Scientist: The target is HypC, a bacterial hydrogenase formation protein: MCLGIPVPVTKILEGGFAEVKIGDTEKKINIAMVPDARVGDYLVLHAGFAITIISAEEAEKTYQMLEEIENGKEIKSIFG

The starting binder is a nanobody: QVQLVETGGGLVQAGGSLRLSCAASGSTFSDYDMGWFRQAPGKEREFVATIFSSDGPTYYADSVKGRFTISRDNGKNMVYLQMHSLKPEDTAIYYCAAMDAEDPFLDFEDAYWGQGTQVTVSS

A model of the two together, with the target as the first chain:
Amino acid sequence: MCLGIPVPVTKILEGGFAEVKIGDTEKKINIAMVPDARVGDYLVLHAGFAITIISAEEAEKTYQMLEEIENGKEIKSIFG
Amino acid sequence: QVQLVETGGGLVQAGGSLRLSCAASGSTFSDYDMGWFRQAPGKEREFVATIFSSDGPTYYADSVKGRFTISRDNGKNMVYLQMHSLKPEDTAIYYCAAMDAEDPFLDFEDAYWGQGTQVTVSS
């Protein structure tokens, strides 16, 4: 199963790019497929392209599910 | 590791057509999503089109939809951008990019980029 853990948008850039936070770093990814993305949204990525926007509320449910299954803390802190 | 060389740029009249080519070496297309980006003077580089590595879909910036077509020839390790109905605002340096399809969190600062080819559209 592919990893679909969402990551938060921290900054909208020109040219169809955005910054997202992955662990302790920010990465420049492309949002041309989801141009309505805004800071505070969460994105599901494929090869540096955002393919889906989900709300912070939905992202929190995903992180809570991961935490409940095991010690999902490790996964959540990586993407946090 | 991946070297990209763009060709096909030039001067063209508004309403005209051009076909850009990108030759990739040192890699296998099956491992990379390919894209075209452009940068006009004084502007940030912007997304134009992408074609995903396998039989994956194509996507276009709204400003070029219906006018530009990206395609790839995996047998020749080539990517093409067919441009029709060109406008003066399409004037830019066009860059080919290779993005590792196996890296879901690819940072575009770490993508492979060509040197670019100039497209100038006169009115």

How does it sit?

Colleague: Numbering sequentially along each chain, its CDR3 loop does much of the work. Binder Phe105 rests against target Ile22, Leu45 and Phe79, while binder residues 107 to 109 run alongside a target strand at Lys28. CDR2 meets target Met33, His46 and Phe49, and framework Phe47 makes a backbone hydrogen bond with target Gly15. Every structure and binding verdict here comes from computation, not experiment.

Scientist: Each variant mutates the template, the best binder so far. With Ala101Ile in CDR3, is the binder predicted to become less sticky?

Colleague: No, stickier, so this becomes the template. Both side chains only graze target His46 and Ala47. Isoleucine may cover more surface, but the contacts don't explain the gain.

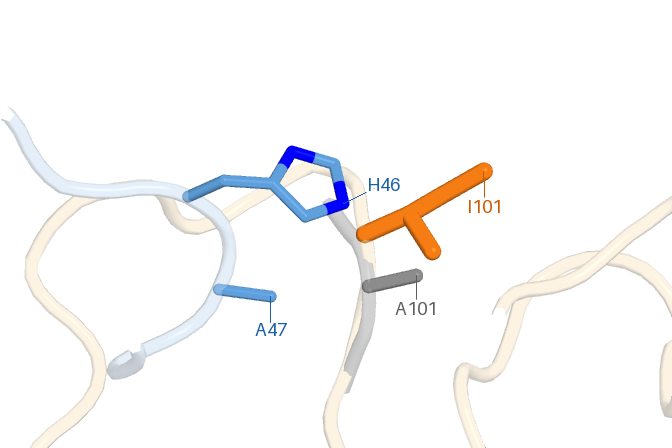
Ala101Ile beside target His46 and Ala47, with the old side chain gray, the new one orange and target residues blue. Here and below, any dashes link polar atoms that lie close in one sampled model; the text counts only contacts that most of the models share.

Scientist: Do Phe52Trp, Ile101Ala, Phe105Tyr and Phe108Pro together enhance predicted binding?

Colleague: No, they reduce it. Binder Tyr105 gains a hydrogen bond to the backbone of target Ile5, and Trp52 trades target Met33 for Met1 and Ile51. But proline lacks the amide hydrogen, and position 108 loses its backbone bond to target Lys28 and most of its packing. That may be the cost, though the previous gain is also reversed.

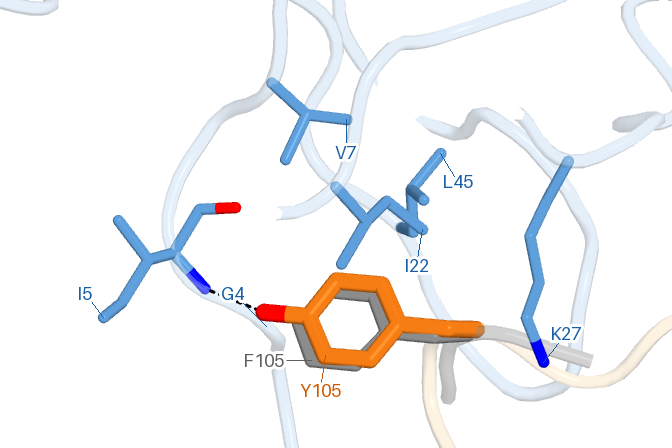
Phe105Tyr among target Gly4, Ile5, Val7, Ile22 and Leu45.

Scientist: Compared with the template, does Ile101Ser, Asp103Glu, Asp107Glu and Phe108Gln improve modelled binding?

Colleague: No, it declines sharply, and no reliable pose emerges. In the template, binder Phe108 lies against target Phe17, Ile29, Asn30, Gly48 and Phe49. Polar glutamine may suit that largely nonpolar patch poorly, but any of these CDR3 mutations could contribute.

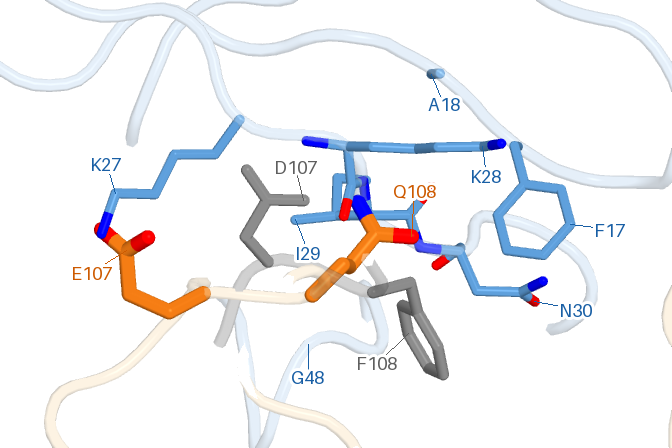
Phe108Gln and Asp107Glu laid onto the template's pose, near target Phe17, Lys27 and Lys28.

Scientist: With Ala111Tyr in CDR3, is the binder expected to be less sticky?

Colleague: Yes, less sticky. Alanine makes no steady contact, whereas tyrosine brushes target Phe17, Asn30, Gly48 and Phe49. Binder Tyr59 and Asp107 lose their hydrogen bonds to the target backbone, so the added bulk may shift the fit.

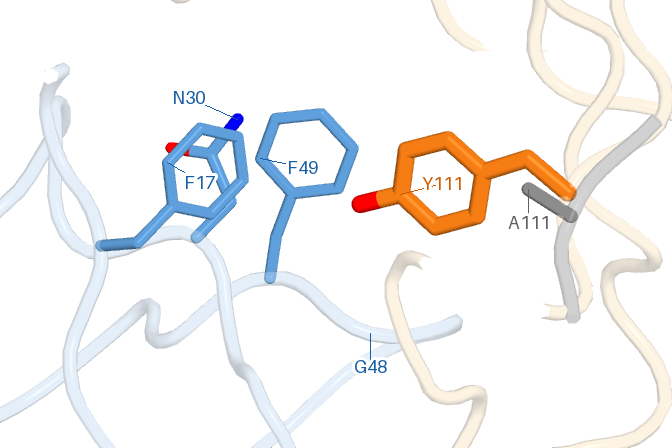
Ala111Tyr near target Phe17, Asn30, Gly48 and Phe49.

Scientist: Does Phe52Tyr with Phe108Ser enhance computed binding?

Colleague: No, it greatly reduces it, leaving the placement uncertain. Binder Phe52 in CDR2 normally touches target Met33 and His46. Its added hydroxyl could matter, as could serine's inability to fill the space Phe108 leaves.

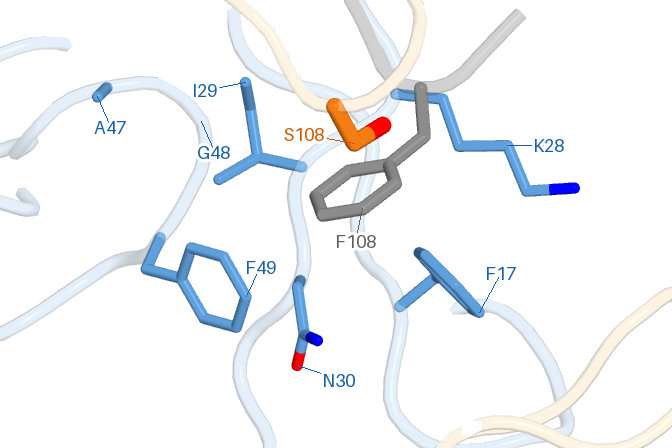
Phe108Ser facing target Phe17, Ile29, Asn30 and Phe49.

Scientist: Has predicted binding improved with Ser54Ile in CDR2?

Colleague: No, it is about on a par, and the template stays. Neither residue steadily touches the target, so the extra nonpolar surface apparently has nothing to cover.

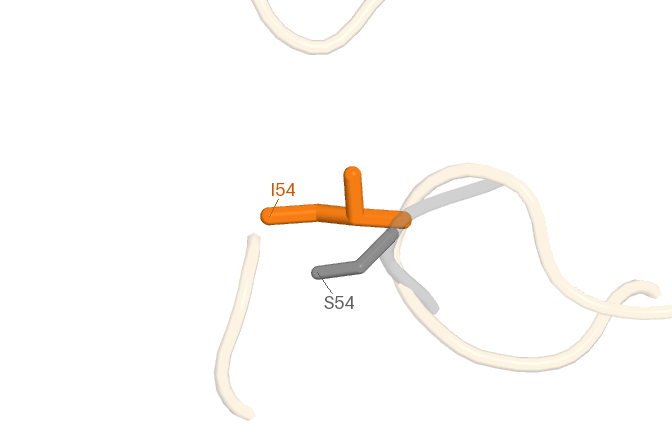
Ser54Ile, with no target residue close enough to draw.

Scientist: Does Phe108Trp make the binder less sticky in the predictions?

Colleague: Yes, far less, with no dependable pose. Tryptophan is still aromatic, so the likely problem is size or shape: its double ring may not fit between target Phe17 and Phe49 while the backbone pairs with Lys28.

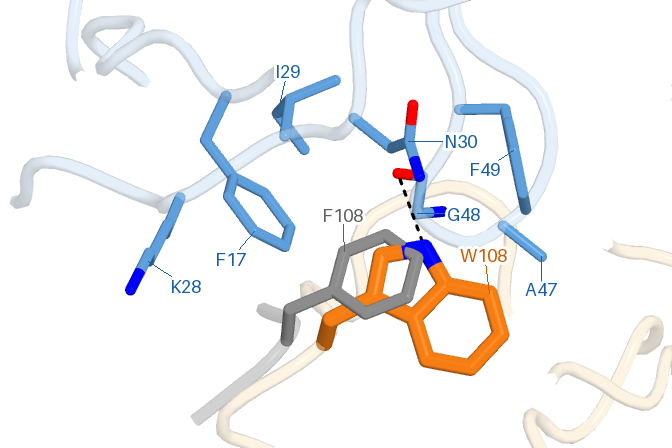
Phe108Trp beside target Phe17, Lys28 and Phe49.

Scientist: Is Asp33Tyr in CDR1 expected to enhance binding?

Colleague: No, it reduces it severely, and the pose becomes doubtful. In the template, binder Asp33 hydrogen-bonds to target His46. A long aromatic side chain probably cannot reproduce that short polar link and may crowd the site.

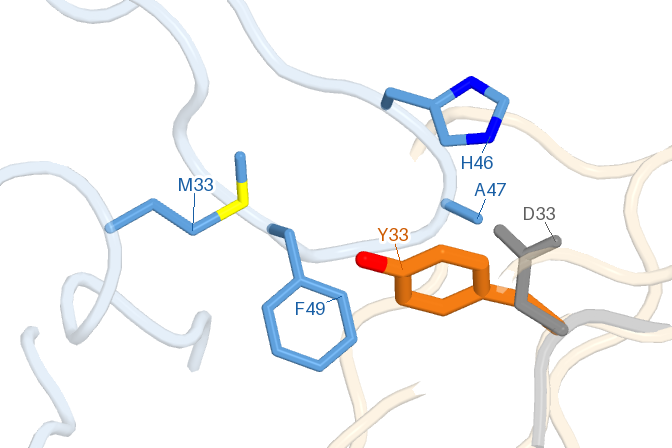
Asp33Tyr laid onto the template's pose, near target Met33, His46 and Phe49.

Scientist: Does Tyr59Leu with Asp103Trp improve on the template's modelled binding?

Colleague: No, it falls steeply, without a trustworthy pose. Binder Tyr59 in CDR2 lies on target Ala32 and Met33 and hydrogen-bonds to the Ala32 backbone, and leucine has no hydroxyl to offer. Tryptophan also adds bulk where binder Asp103 only skims target Ala47 and Gly48. Either could be responsible.

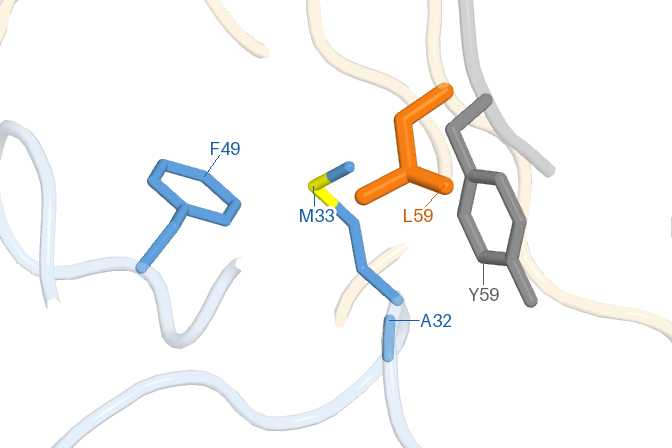
Tyr59Leu near target Ala32, Met33 and Phe49.

Scientist: With Phe105Asn and Phe108Trp, does predicted stickiness drop?

Colleague: Yes, drastically, and the docking is unresolved. Asparagine seems a poor partner for target Val7, Ile22 and Leu45, which binder Phe105 covers in the template. However, Phe108Trp does comparable harm alone, so this says little about position 105.

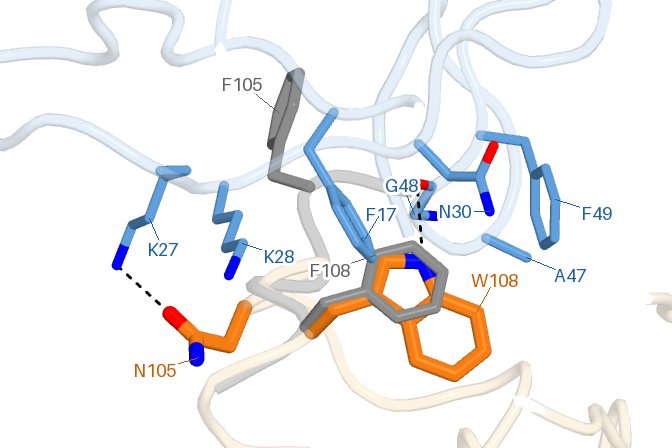
Phe108Trp and Phe105Asn near target Phe17, Lys27, Lys28 and Phe49.

Scientist: Does Asp107Arg enhance computed binding?

Colleague: No, it reduces it greatly, and no pose is convincing. Binder Asp107 sits against target Lys27 and Lys28 and hydrogen-bonds to the Lys28 backbone. Arginine brings a long, positive side chain to those lysines, which plausibly repel it.

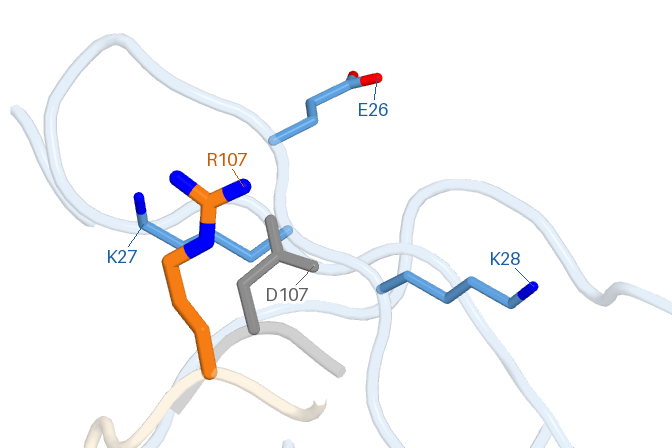
Asp107Arg near target Glu26, Lys27 and Lys28.

Scientist: And does Asp107Thr improve predicted binding?

Colleague: No, it also declines sharply, with no settled pose. Threonine is neutral, so repulsion cannot be the whole explanation. Both substitutions remove the carboxylate, suggesting that aspartate's charge and hydrogen-bonding geometry matter here.

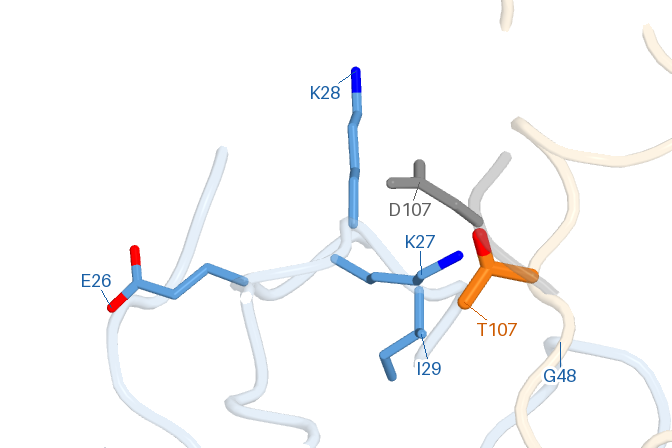
Asp107Thr near target Lys27, Lys28 and Ile29.

Scientist: Is a variant with Tyr59Lys, Phe105Leu, Leu106Phe and Phe108Ser expected to be less sticky?

Colleague: Yes, much less, and its placement is unclear. It removes three contacting aromatic rings and enlarges binder Leu106, which rests on target Ala47 and Gly48. The blame can't be assigned to one mutation.

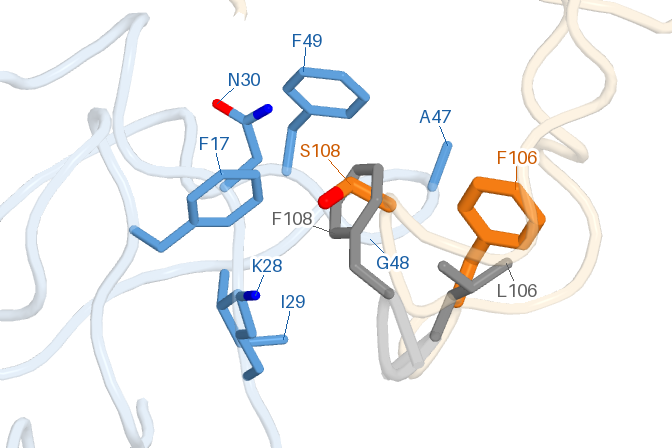
Phe108Ser and Leu106Phe near target Phe17, Ala47, Gly48 and Phe49.

Scientist: Does Tyr59Trp with Phe105Leu enhance modelled binding?

Colleague: No, it reduces it heavily, again without a credible pose. Tryptophan may miss tyrosine's hydrogen bond to target Ala32, and leucine may underfill the hollow by target Val7, Ile22 and Leu45. The two effects aren't separable.

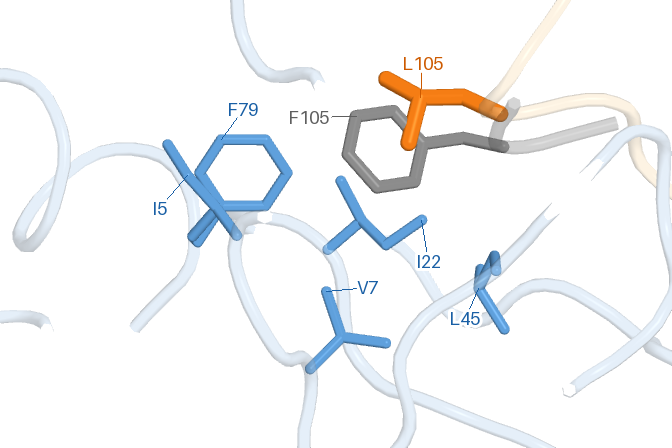
Phe105Leu among target Val7, Ile22, Leu45 and Phe79.

Scientist: Against the template, has predicted binding improved with Ile101Met?

Colleague: No, it has declined steeply, and the pose is uncertain. Binder Ile101 only grazes target His46 and Ala47, so contacts don't account for this. Alanine is tolerated there, so perhaps methionine is too long for the loop's bound shape.

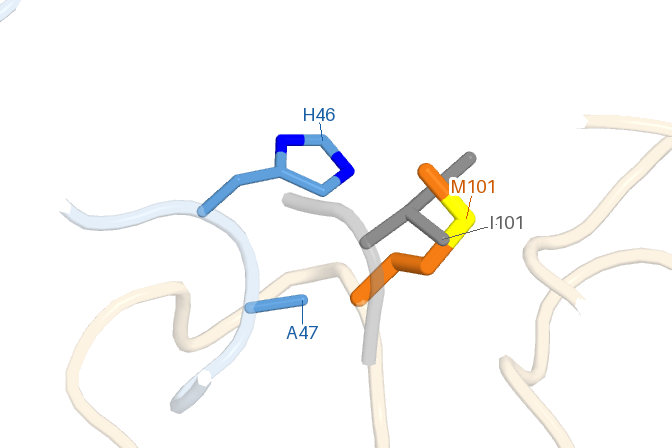
Ile101Met beside target His46 and Ala47.

Scientist: With Phe108Ile and Ala111Tyr, does the binder come out less sticky?

Colleague: Yes, it is predicted to be less sticky. Binder Ile108 retains target Phe17 and the backbone bond to Lys28, but gives up Ile29, Asn30, Gly48 and Phe49. Binder Tyr111 makes only glancing contacts, and Glu109 stops packing against target Lys28. Since Ala111Tyr is unfavorable alone, isoleucine need not be the cause.

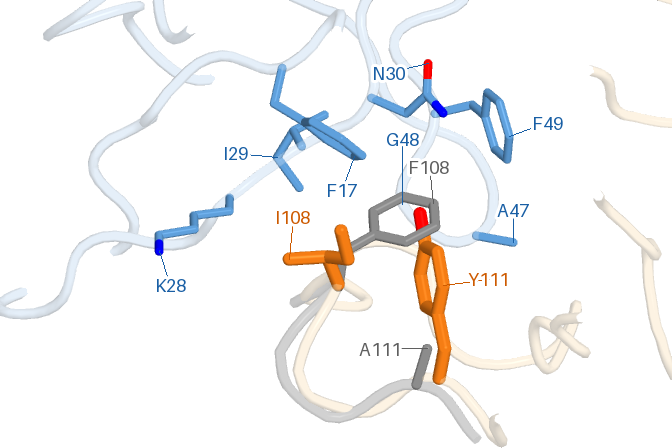
Phe108Ile and Ala111Tyr near target Phe17, Asn30, Gly48 and Phe49.

Scientist: Do Ser30Thr, Glu102Ser, Phe108Ile and Glu109Asp enhance computed binding?

Colleague: Yes, they enhance it, and all four enter the template. Binder Ile108 again holds target Phe17 and Lys28, and the shorter Asp109 keeps the salt bridge to that lysine. Binder positions 30 and 102 make no steady contact before or after. Binder Tyr59 loses target Ala32, and Pro104 loses its backbone bond to target Gly48, so the contacts don't explain the gain, and no single mutation earns the credit.

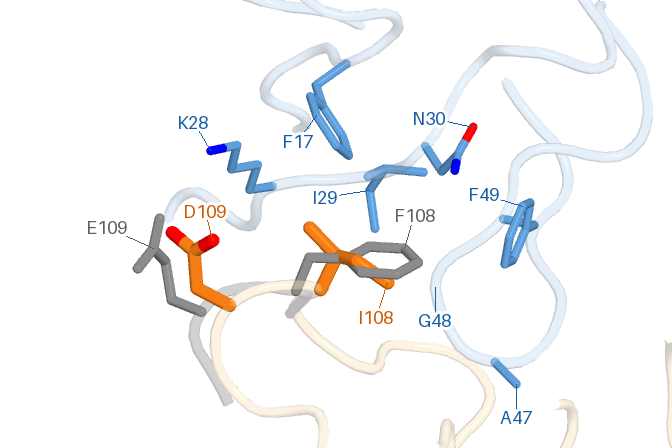
Phe108Ile and Glu109Asp near target Phe17, Lys28 and Asn30.

Scientist: Compared with that template, does Thr50His with Phe105Tyr improve predicted binding?

Colleague: Yes, it improves, and both are kept. Binder His50 in CDR2 touches target Phe49, as threonine does. Binder Tyr105 keeps target Ile22, exchanges Leu45 and Phe79 for Gly4 and Val7, and hydrogen-bonds to the Ile5 backbone. Binder Tyr59 regains target Ala32 and Phe52 reaches target Met1, though Met99 leaves target Phe49. Tyrosine plausibly helps by adding a polar anchor to a ring, but it is never tested alone and also appears in an earlier, less favored variant.

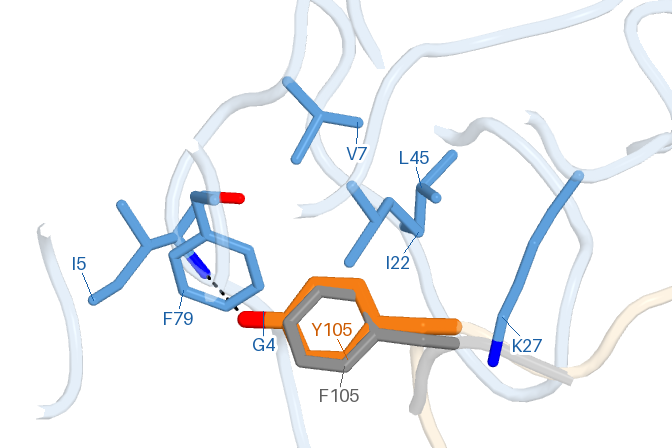
Phe105Tyr among target Gly4, Ile5, Val7 and Ile22.

Scientist: Which design is best overall?

Colleague: That last one, with a confident modelled interface and far better predicted binding than the start. It carries Ser30Thr, Thr50His, Ala101Ile, Glu102Ser, Phe105Tyr, Phe108Ile and Glu109Asp: QVQLVETGGGLVQAGGSLRLSCAASGSTFTDYDMGWFRQAPGKEREFVAHIFSSDGPTYYADSVKGRFTISRDNGKNMVYLQMHSLKPEDTAIYYCAAMDISDPYLDIDDAYWGQGTQVTVSS

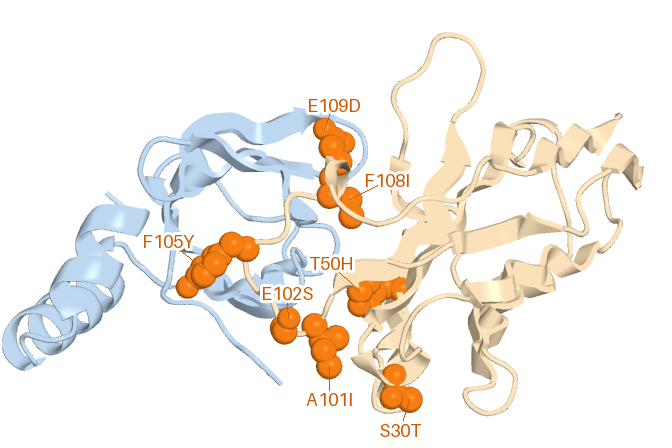
The final complex, with the target pale blue, the binder pale orange and side chains that differ from the start as orange spheres.

Scientist: So what does this target want from a binder?

Colleague: The predictions favor a CDR3 that pairs with the target strand at Lys28. On the binder, that means aspartate at 107, an acidic residue at 109, and between them a moderately sized hydrophobic residue, isoleucine or phenylalanine, against target Phe17. They favor isoleucine at 101 and an aromatic ring at 105, with tyrosine able to bond to the target backbone at Ile5. Outside CDR3, the best design keeps binder Asp33 bonded to target His46 and Tyr59 to target Ala32, with binder Phe47, His50 and Phe52 gathered around target Phe49.

The clearest things to avoid in the binder are tryptophan at 108, arginine or threonine at 107, methionine at 101, and tyrosine at 33 or 111. Proline or polar residues at 108, and replacements for Tyr59, also look unfavorable, though they appear only alongside other mutations.